# Substitutions in a minibinder against a Methylobacteriaceae response regulator

The target was a response regulator from Methylobacteriaceae.

Target sequence: MSYRPPLPKGTIGVLVVEDETLLLMETADAFAAAGTAVFEARHADEAMIILAGRDDISVVVTDLDMPAGQVSGRQLVDTILARWPEIGVVISSGAPTGQGGLLSERIRFVHKPCRPDDLVNAAFAIVSHLTGSF

Starting binder sequence: SIEYYAREFSETLAELERNNGENAKPYIRRMIAAYHYLERRGADPELIAELHPRLIQLILDYFEREHAKAAAQ

All structures and binding outcomes described here were computed predictions, not measurements.

1. We begin with binder Ile56 to Thr, whose predicted effect on binding was strongly unfavorable. In the starting design, our first parent, this isoleucine sat in helix 3 and rested against target Asp45, Ile49 and Gln70. With threonine, the binder could no longer be placed reliably on the target. Threonine keeps a branch next to the backbone but is smaller and carries a hydroxyl, so the position probably needed more nonpolar surface.

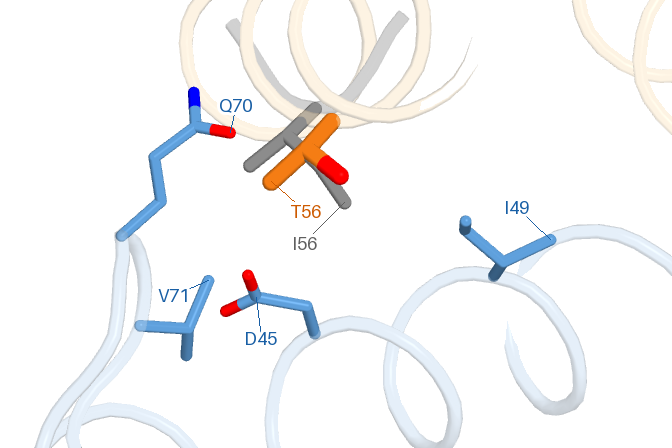
Binder Ile56 to Thr, with the old side chain in gray, the new one in orange, and target Asp45, Ile49, Gln70 and Val71 in blue. Only one of the repeated predictions is pictured each time, with dashes for its possible hydrogen bonds; the text counts only contacts that most of the models share.

2. At the same binder position, Ile56 to Leu was predicted to disfavor binding relative to the parent. Again the complex was too uncertain for new contacts to be read. Leucine matches isoleucine in size and greasiness but branches one carbon farther out, which suggested that shape also mattered beside target Ile49.

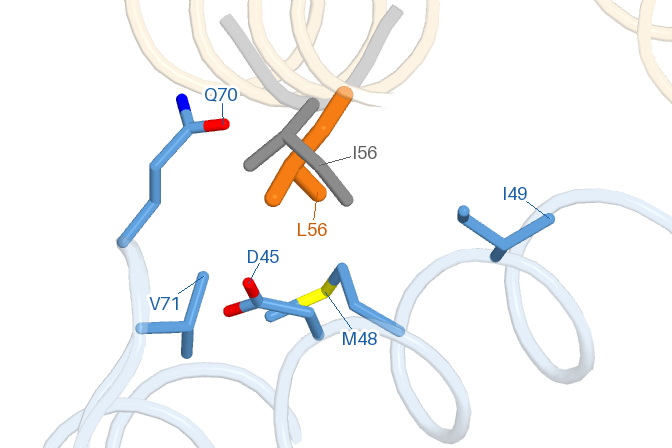
Binder Ile56 to Leu, with target Asp45, Met48, Ile49, Gln70 and Val71.

3. Next, His52 to Tyr in the binder's helix 3: predicted binding went far down against the parent. The histidine had lain against target Asp45 and formed a hydrogen bond with it, whereas the tyrosine variant had no dependable docking arrangement. Tyrosine can donate a hydrogen bond too, but its larger ring may not have fitted here.

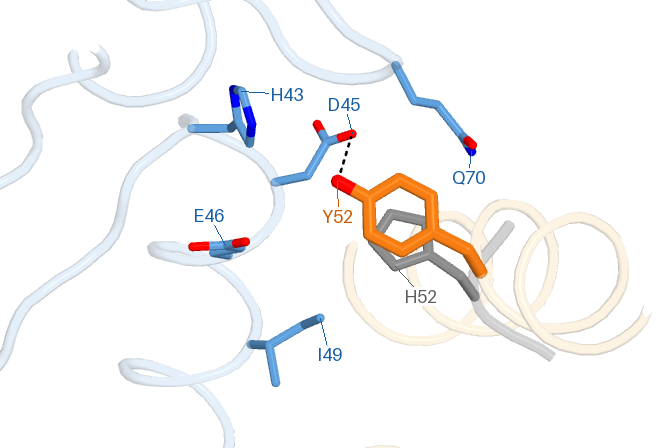
Binder His52 to Tyr, with target His43, Asp45, Glu46, Ile49 and Gln70.

4. The computed verdict on binder His52 to Asn was reduced binding, and the parent stayed. Asparagine can sometimes stand in for histidine as a hydrogen bond partner, but it is shorter and perhaps could not reach target Asp45. The binder's placement was too uncertain to check that idea.

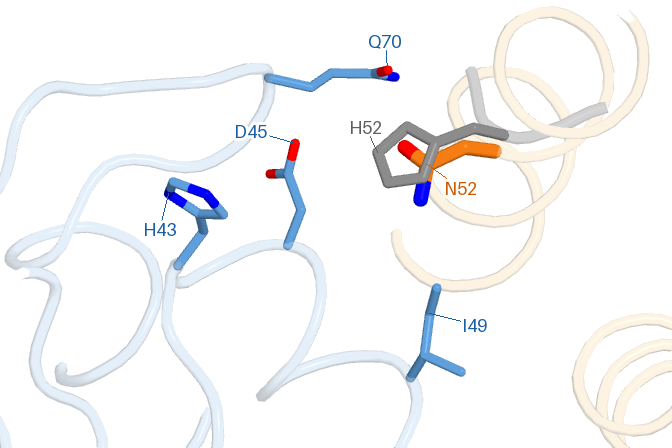
Binder His52 to Asn, with target His43, Asp45, Ile49 and Gln70.

5. For binder His52 to Arg, the predicted effect was favorable, and this variant became the parent. Arginine gave up the hydrogen bond and only grazed target His43, Asp45, Ile49 and Gln70. Elsewhere, binder Tyr35 met target Ile49, binder Ile56 met target Met48, and binder Lys25 no longer sat near the like charge of target Arg83. Binder Arg29 lost its hydrogen bond to the backbone of target Arg54, and binder Leu60 eased away from target Val71. A flexible, positive side chain plausibly suited the acidic surroundings of Asp45, although no salt bridge appeared there.

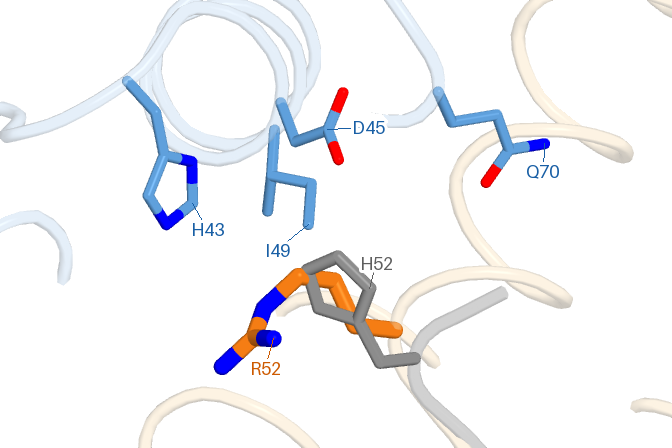
Binder His52 to Arg, with target His43, Asp45, Ile49 and Gln70.

6. In the new parent, Arg52 to Trp strongly disfavored modelled binding. The arginine's light contacts gave way to a complex with no trustworthy geometry. Taken with the tyrosine round, this suggested that large, uncharged rings were a poor match for the surface around target Asp45.

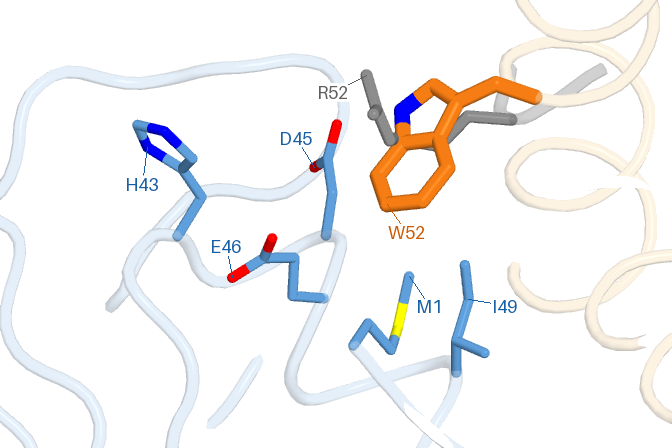
Binder Arg52 to Trp, with target Met1, His43, Asp45, Glu46 and Ile49.

7. Over in the binder's helix 2, Arg29 to Glu: predicted binding went down against the parent. Arginine had made a salt bridge with target Asp55, donated a hydrogen bond to the backbone of target Ala52 and leaned on the neighboring Gly53. Glutamate kept no stable contact. Its carboxylate cannot donate that bond and shares the charge of Asp55, which probably accounted for the loss.

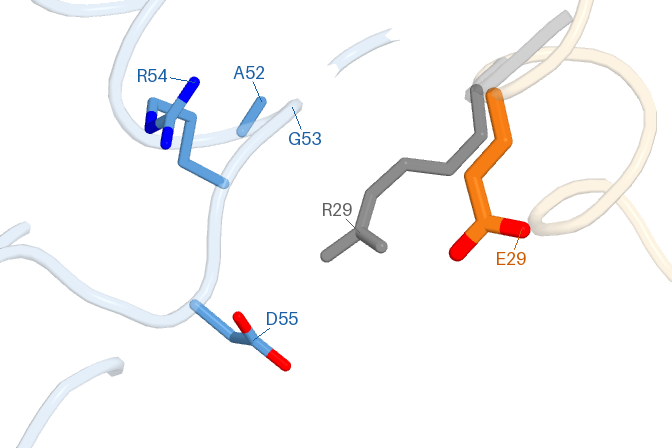
Binder Arg29 to Glu, with target Ala52, Gly53, Arg54 and Asp55.

8. The verdict on binder Leu55 to Trp, in helix 3, was greatly reduced binding in the prediction. Leucine had nestled against target Ile49, and with tryptophan no convincing bound arrangement emerged. Both side chains are hydrophobic, so the likelier difficulty was fitting a broad, rigid ring where several binder residues already converged.

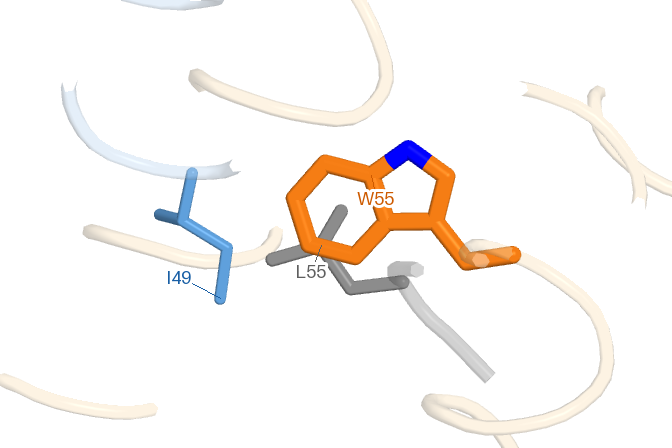
Binder Leu55 to Trp, with target Ile49.

9. Farther along helix 3, binder His67 to Ala had a favorable predicted effect and was carried forward. Histidine had pressed against target Arg83, which alanine scarcely reached. Meanwhile, binder Arg29 gained packing against target Ala52, and binder Ile56 lost its contact with target Met48. Alanine may have steadied the helix or relieved an awkward fit beside Arg83, but the contacts alone did not explain the gain.

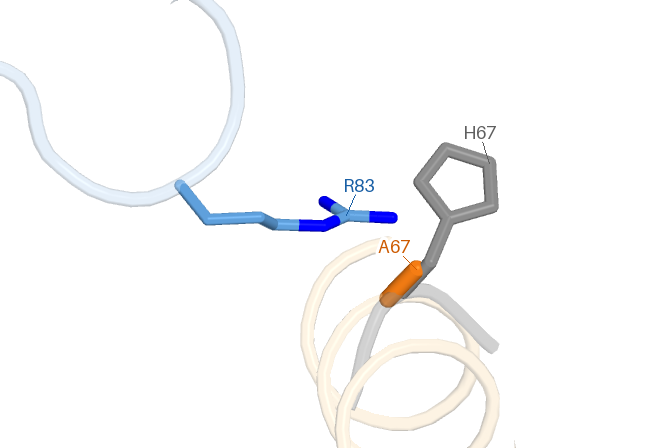
Binder His67 to Ala, with target Arg83.

10. Binder Ala67 to Pro had a roughly neutral influence on predicted binding, so the parent kept alanine. Both residues just brushed target Arg83. Binder Lys69 picked up a contact with target Pro85, while binder Arg40 lost one with target Met1. Proline usually disrupts a helix, and it may have been tolerated because this position lay near the end of the chain.

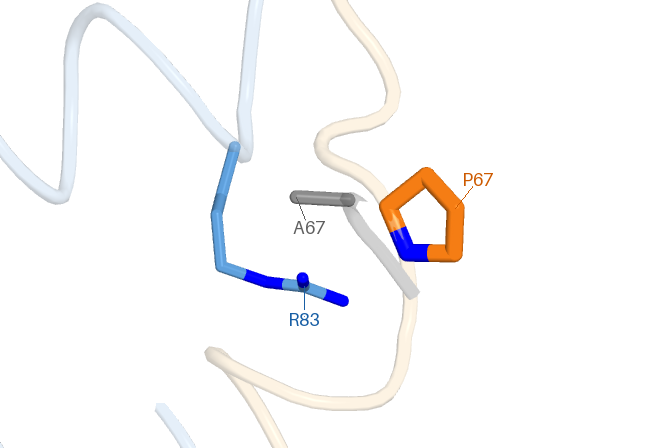
Binder Ala67 to Pro, with target Arg83.

11. Then His36 to Tyr in the binder's helix 2: computed binding fell far below the parent's. Histidine had touched target Tyr3, and tyrosine kept that contact while adding target Ser2 and Ile49. These contacts offered no clear reason for the drop, though crowding near Ile49 was one possibility. Touching more of the target did not guarantee a better design.

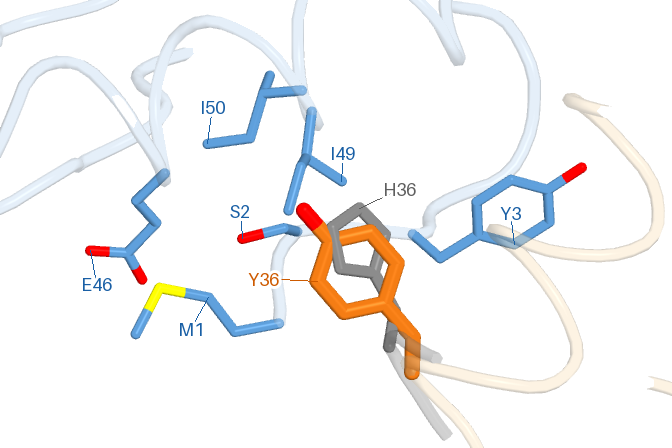
Binder His36 to Tyr, with target Met1, Ser2, Tyr3, Glu46, Ile49 and Ile50.

12. For binder Ile56 to Val, the predicted verdict was improved binding, and the substitution joined the parent. Valine preserved the contacts with target Asp45, Ile49 and Gln70, and neighboring binder Gln57 gained a hydrogen bond to Gln70. Valine is nonpolar, unlike threonine, and branches next to the backbone, unlike leucine. It seemed to keep the useful features of isoleucine in a smaller side chain, perhaps letting Gln57 approach its partner.

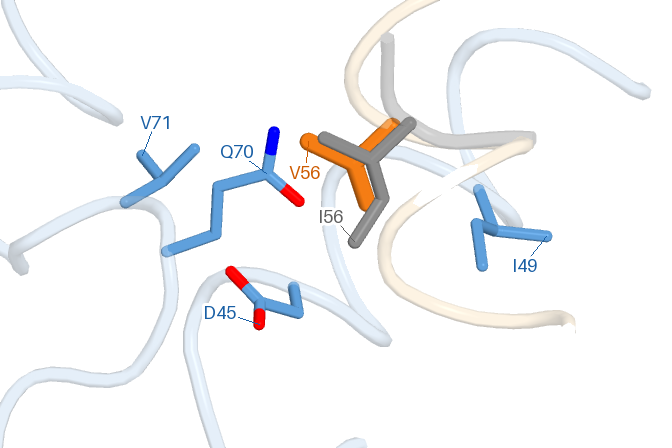
Binder Ile56 to Val, with target Asp45, Ile49, Gln70 and Val71.

13. The modelled effect of binder Arg29 to Tyr was unfavorable relative to this parent. Tyrosine still lay against target Gly53, but it lost the salt bridge to target Asp55 and both the packing and the backbone hydrogen bond at target Ala52. Like the glutamate round, this pointed to a need for arginine's reach and positive charge.

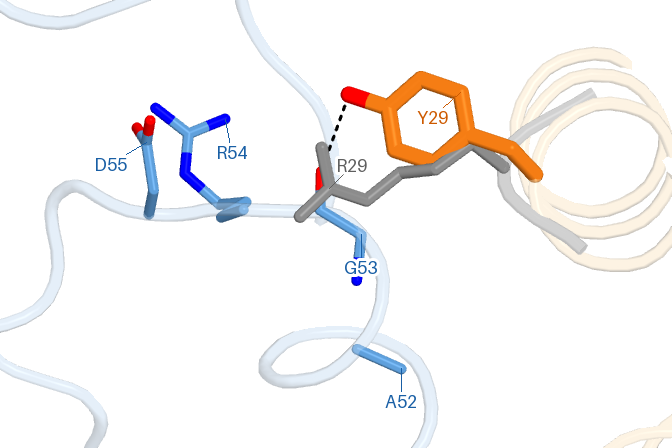
Binder Arg29 to Tyr, with target Ala52, Gly53, Arg54 and Asp55.

14. Binder Arg40 to His, in helix 2, was about neutral for predicted binding and was not kept. Arginine had only skimmed target Tyr3, and histidine made no lasting contact. Apparently this position had little to lose.

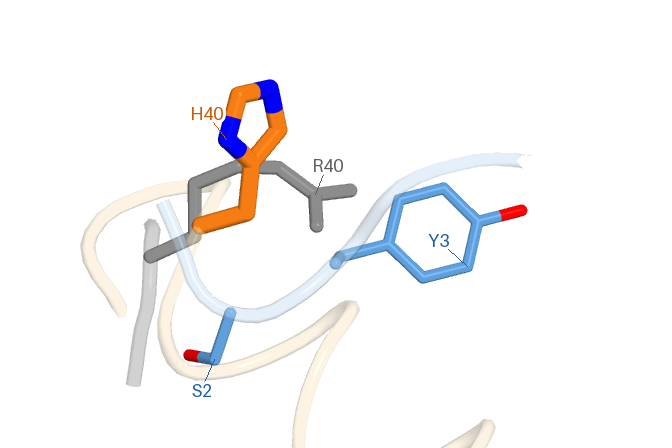
Binder Arg40 to His, with target Ser2 and Tyr3.

15. Next door on the binder, Glu39 to Asn: predicted binding stayed about flat, and the parent was unchanged. Glutamate had sat close to the like charge of target Glu46. Asparagine removed that pairing and made only glancing contact, while binder Tyr35 gained a hydrogen bond and packing with Glu46. Why this attractive chemistry brought no gain was unclear from the contacts.

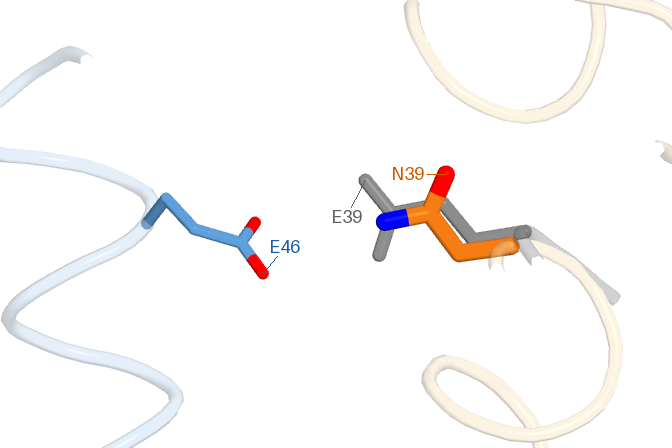
Binder Glu39 to Asn, with target Glu46.

16. The computed verdict on binder Leu60 to Phe, in helix 3, was essentially unchanged binding, so leucine remained. Phenylalanine settled against target Met48 and Val71, which leucine had hardly reached. Binder Tyr35 also gained a hydrogen bond to target Glu46, but binder Arg29 lost its packing against target Ala52. The gains and the loss may have offset each other.

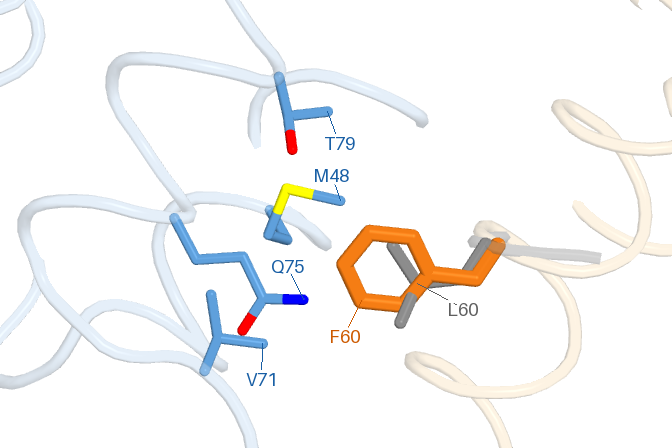
Binder Leu60 to Phe, with target Met48, Val71, Gln75 and Thr79.

17. For binder Ile59 to Trp, also in helix 3, the predicted effect was strongly unfavorable against the parent. Isoleucine had fitted against target Met48, Ile49 and Ala52, whereas the tryptophan variant could not be positioned with any certainty. As at binder position 55, a bulky ring probably overfilled a closely packed hydrophobic patch.

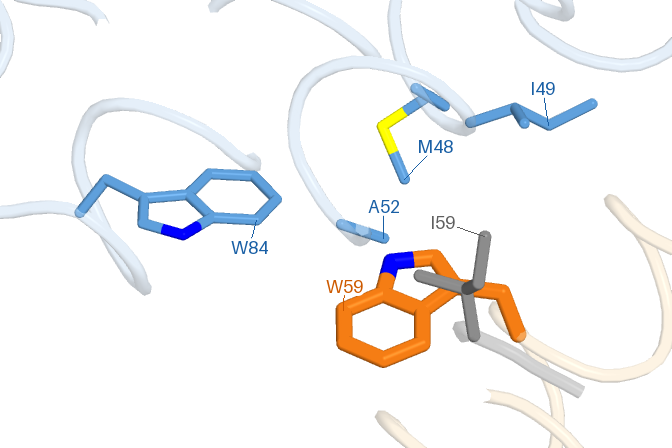
Binder Ile59 to Trp, with target Met48, Ile49, Ala52 and Trp84.

The best design in the series came from round 12 and carried His52 to Arg, His67 to Ala and Ile56 to Val. It ranked far above the start in predicted binding, with a confidently modelled interface.

Final binder sequence: SIEYYAREFSETLAELERNNGENAKPYIRRMIAAYHYLERRGADPELIAELRPRLVQLILDYFEREAAKAAAQ

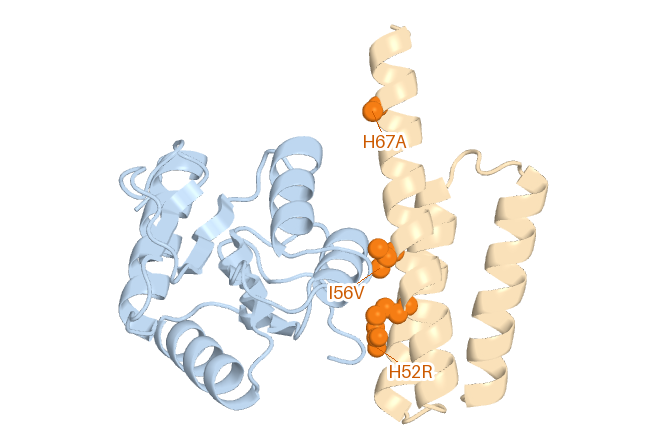
The whole final complex, with the target in pale blue, the binder in pale orange and the side chains that differ from the start as orange spheres.

So what did this target want from a binder? The predictions favored a closely fitted hydrophobic core around target Ile49, supplied by binder Ile32, Tyr35, Leu55, Val56 and Ile59. Position 56 did best with a small, nonpolar side chain branched next to the backbone, and positions 55 and 59 preferred their aliphatic residues to tryptophan. Binder Phe63 extended the interface over target Thr79, Arg83 and Trp84, although, like Ile32 and Tyr35, it was never varied.

Around that core, the predictions favored positive side chains near the target's aspartates. Binder Arg29 paired with target Asp55 and reached the backbone of target Ala52, while binder Arg52 lay against target His43 and Asp45 in the final model. Binder Gln57 and the backbone of binder Pro53 added hydrogen bonds to target Gln70. At binder position 67, alanine was preferred to histidine, and the substitutions tried at 39, 40 and 60 made little difference.

The binder changes to avoid, according to the predictions, were larger aromatic rings at 36, 52, 55 and 59, asparagine at 52, threonine or leucine at 56, and trading the arginine at 29 for an acidic or aromatic side chain.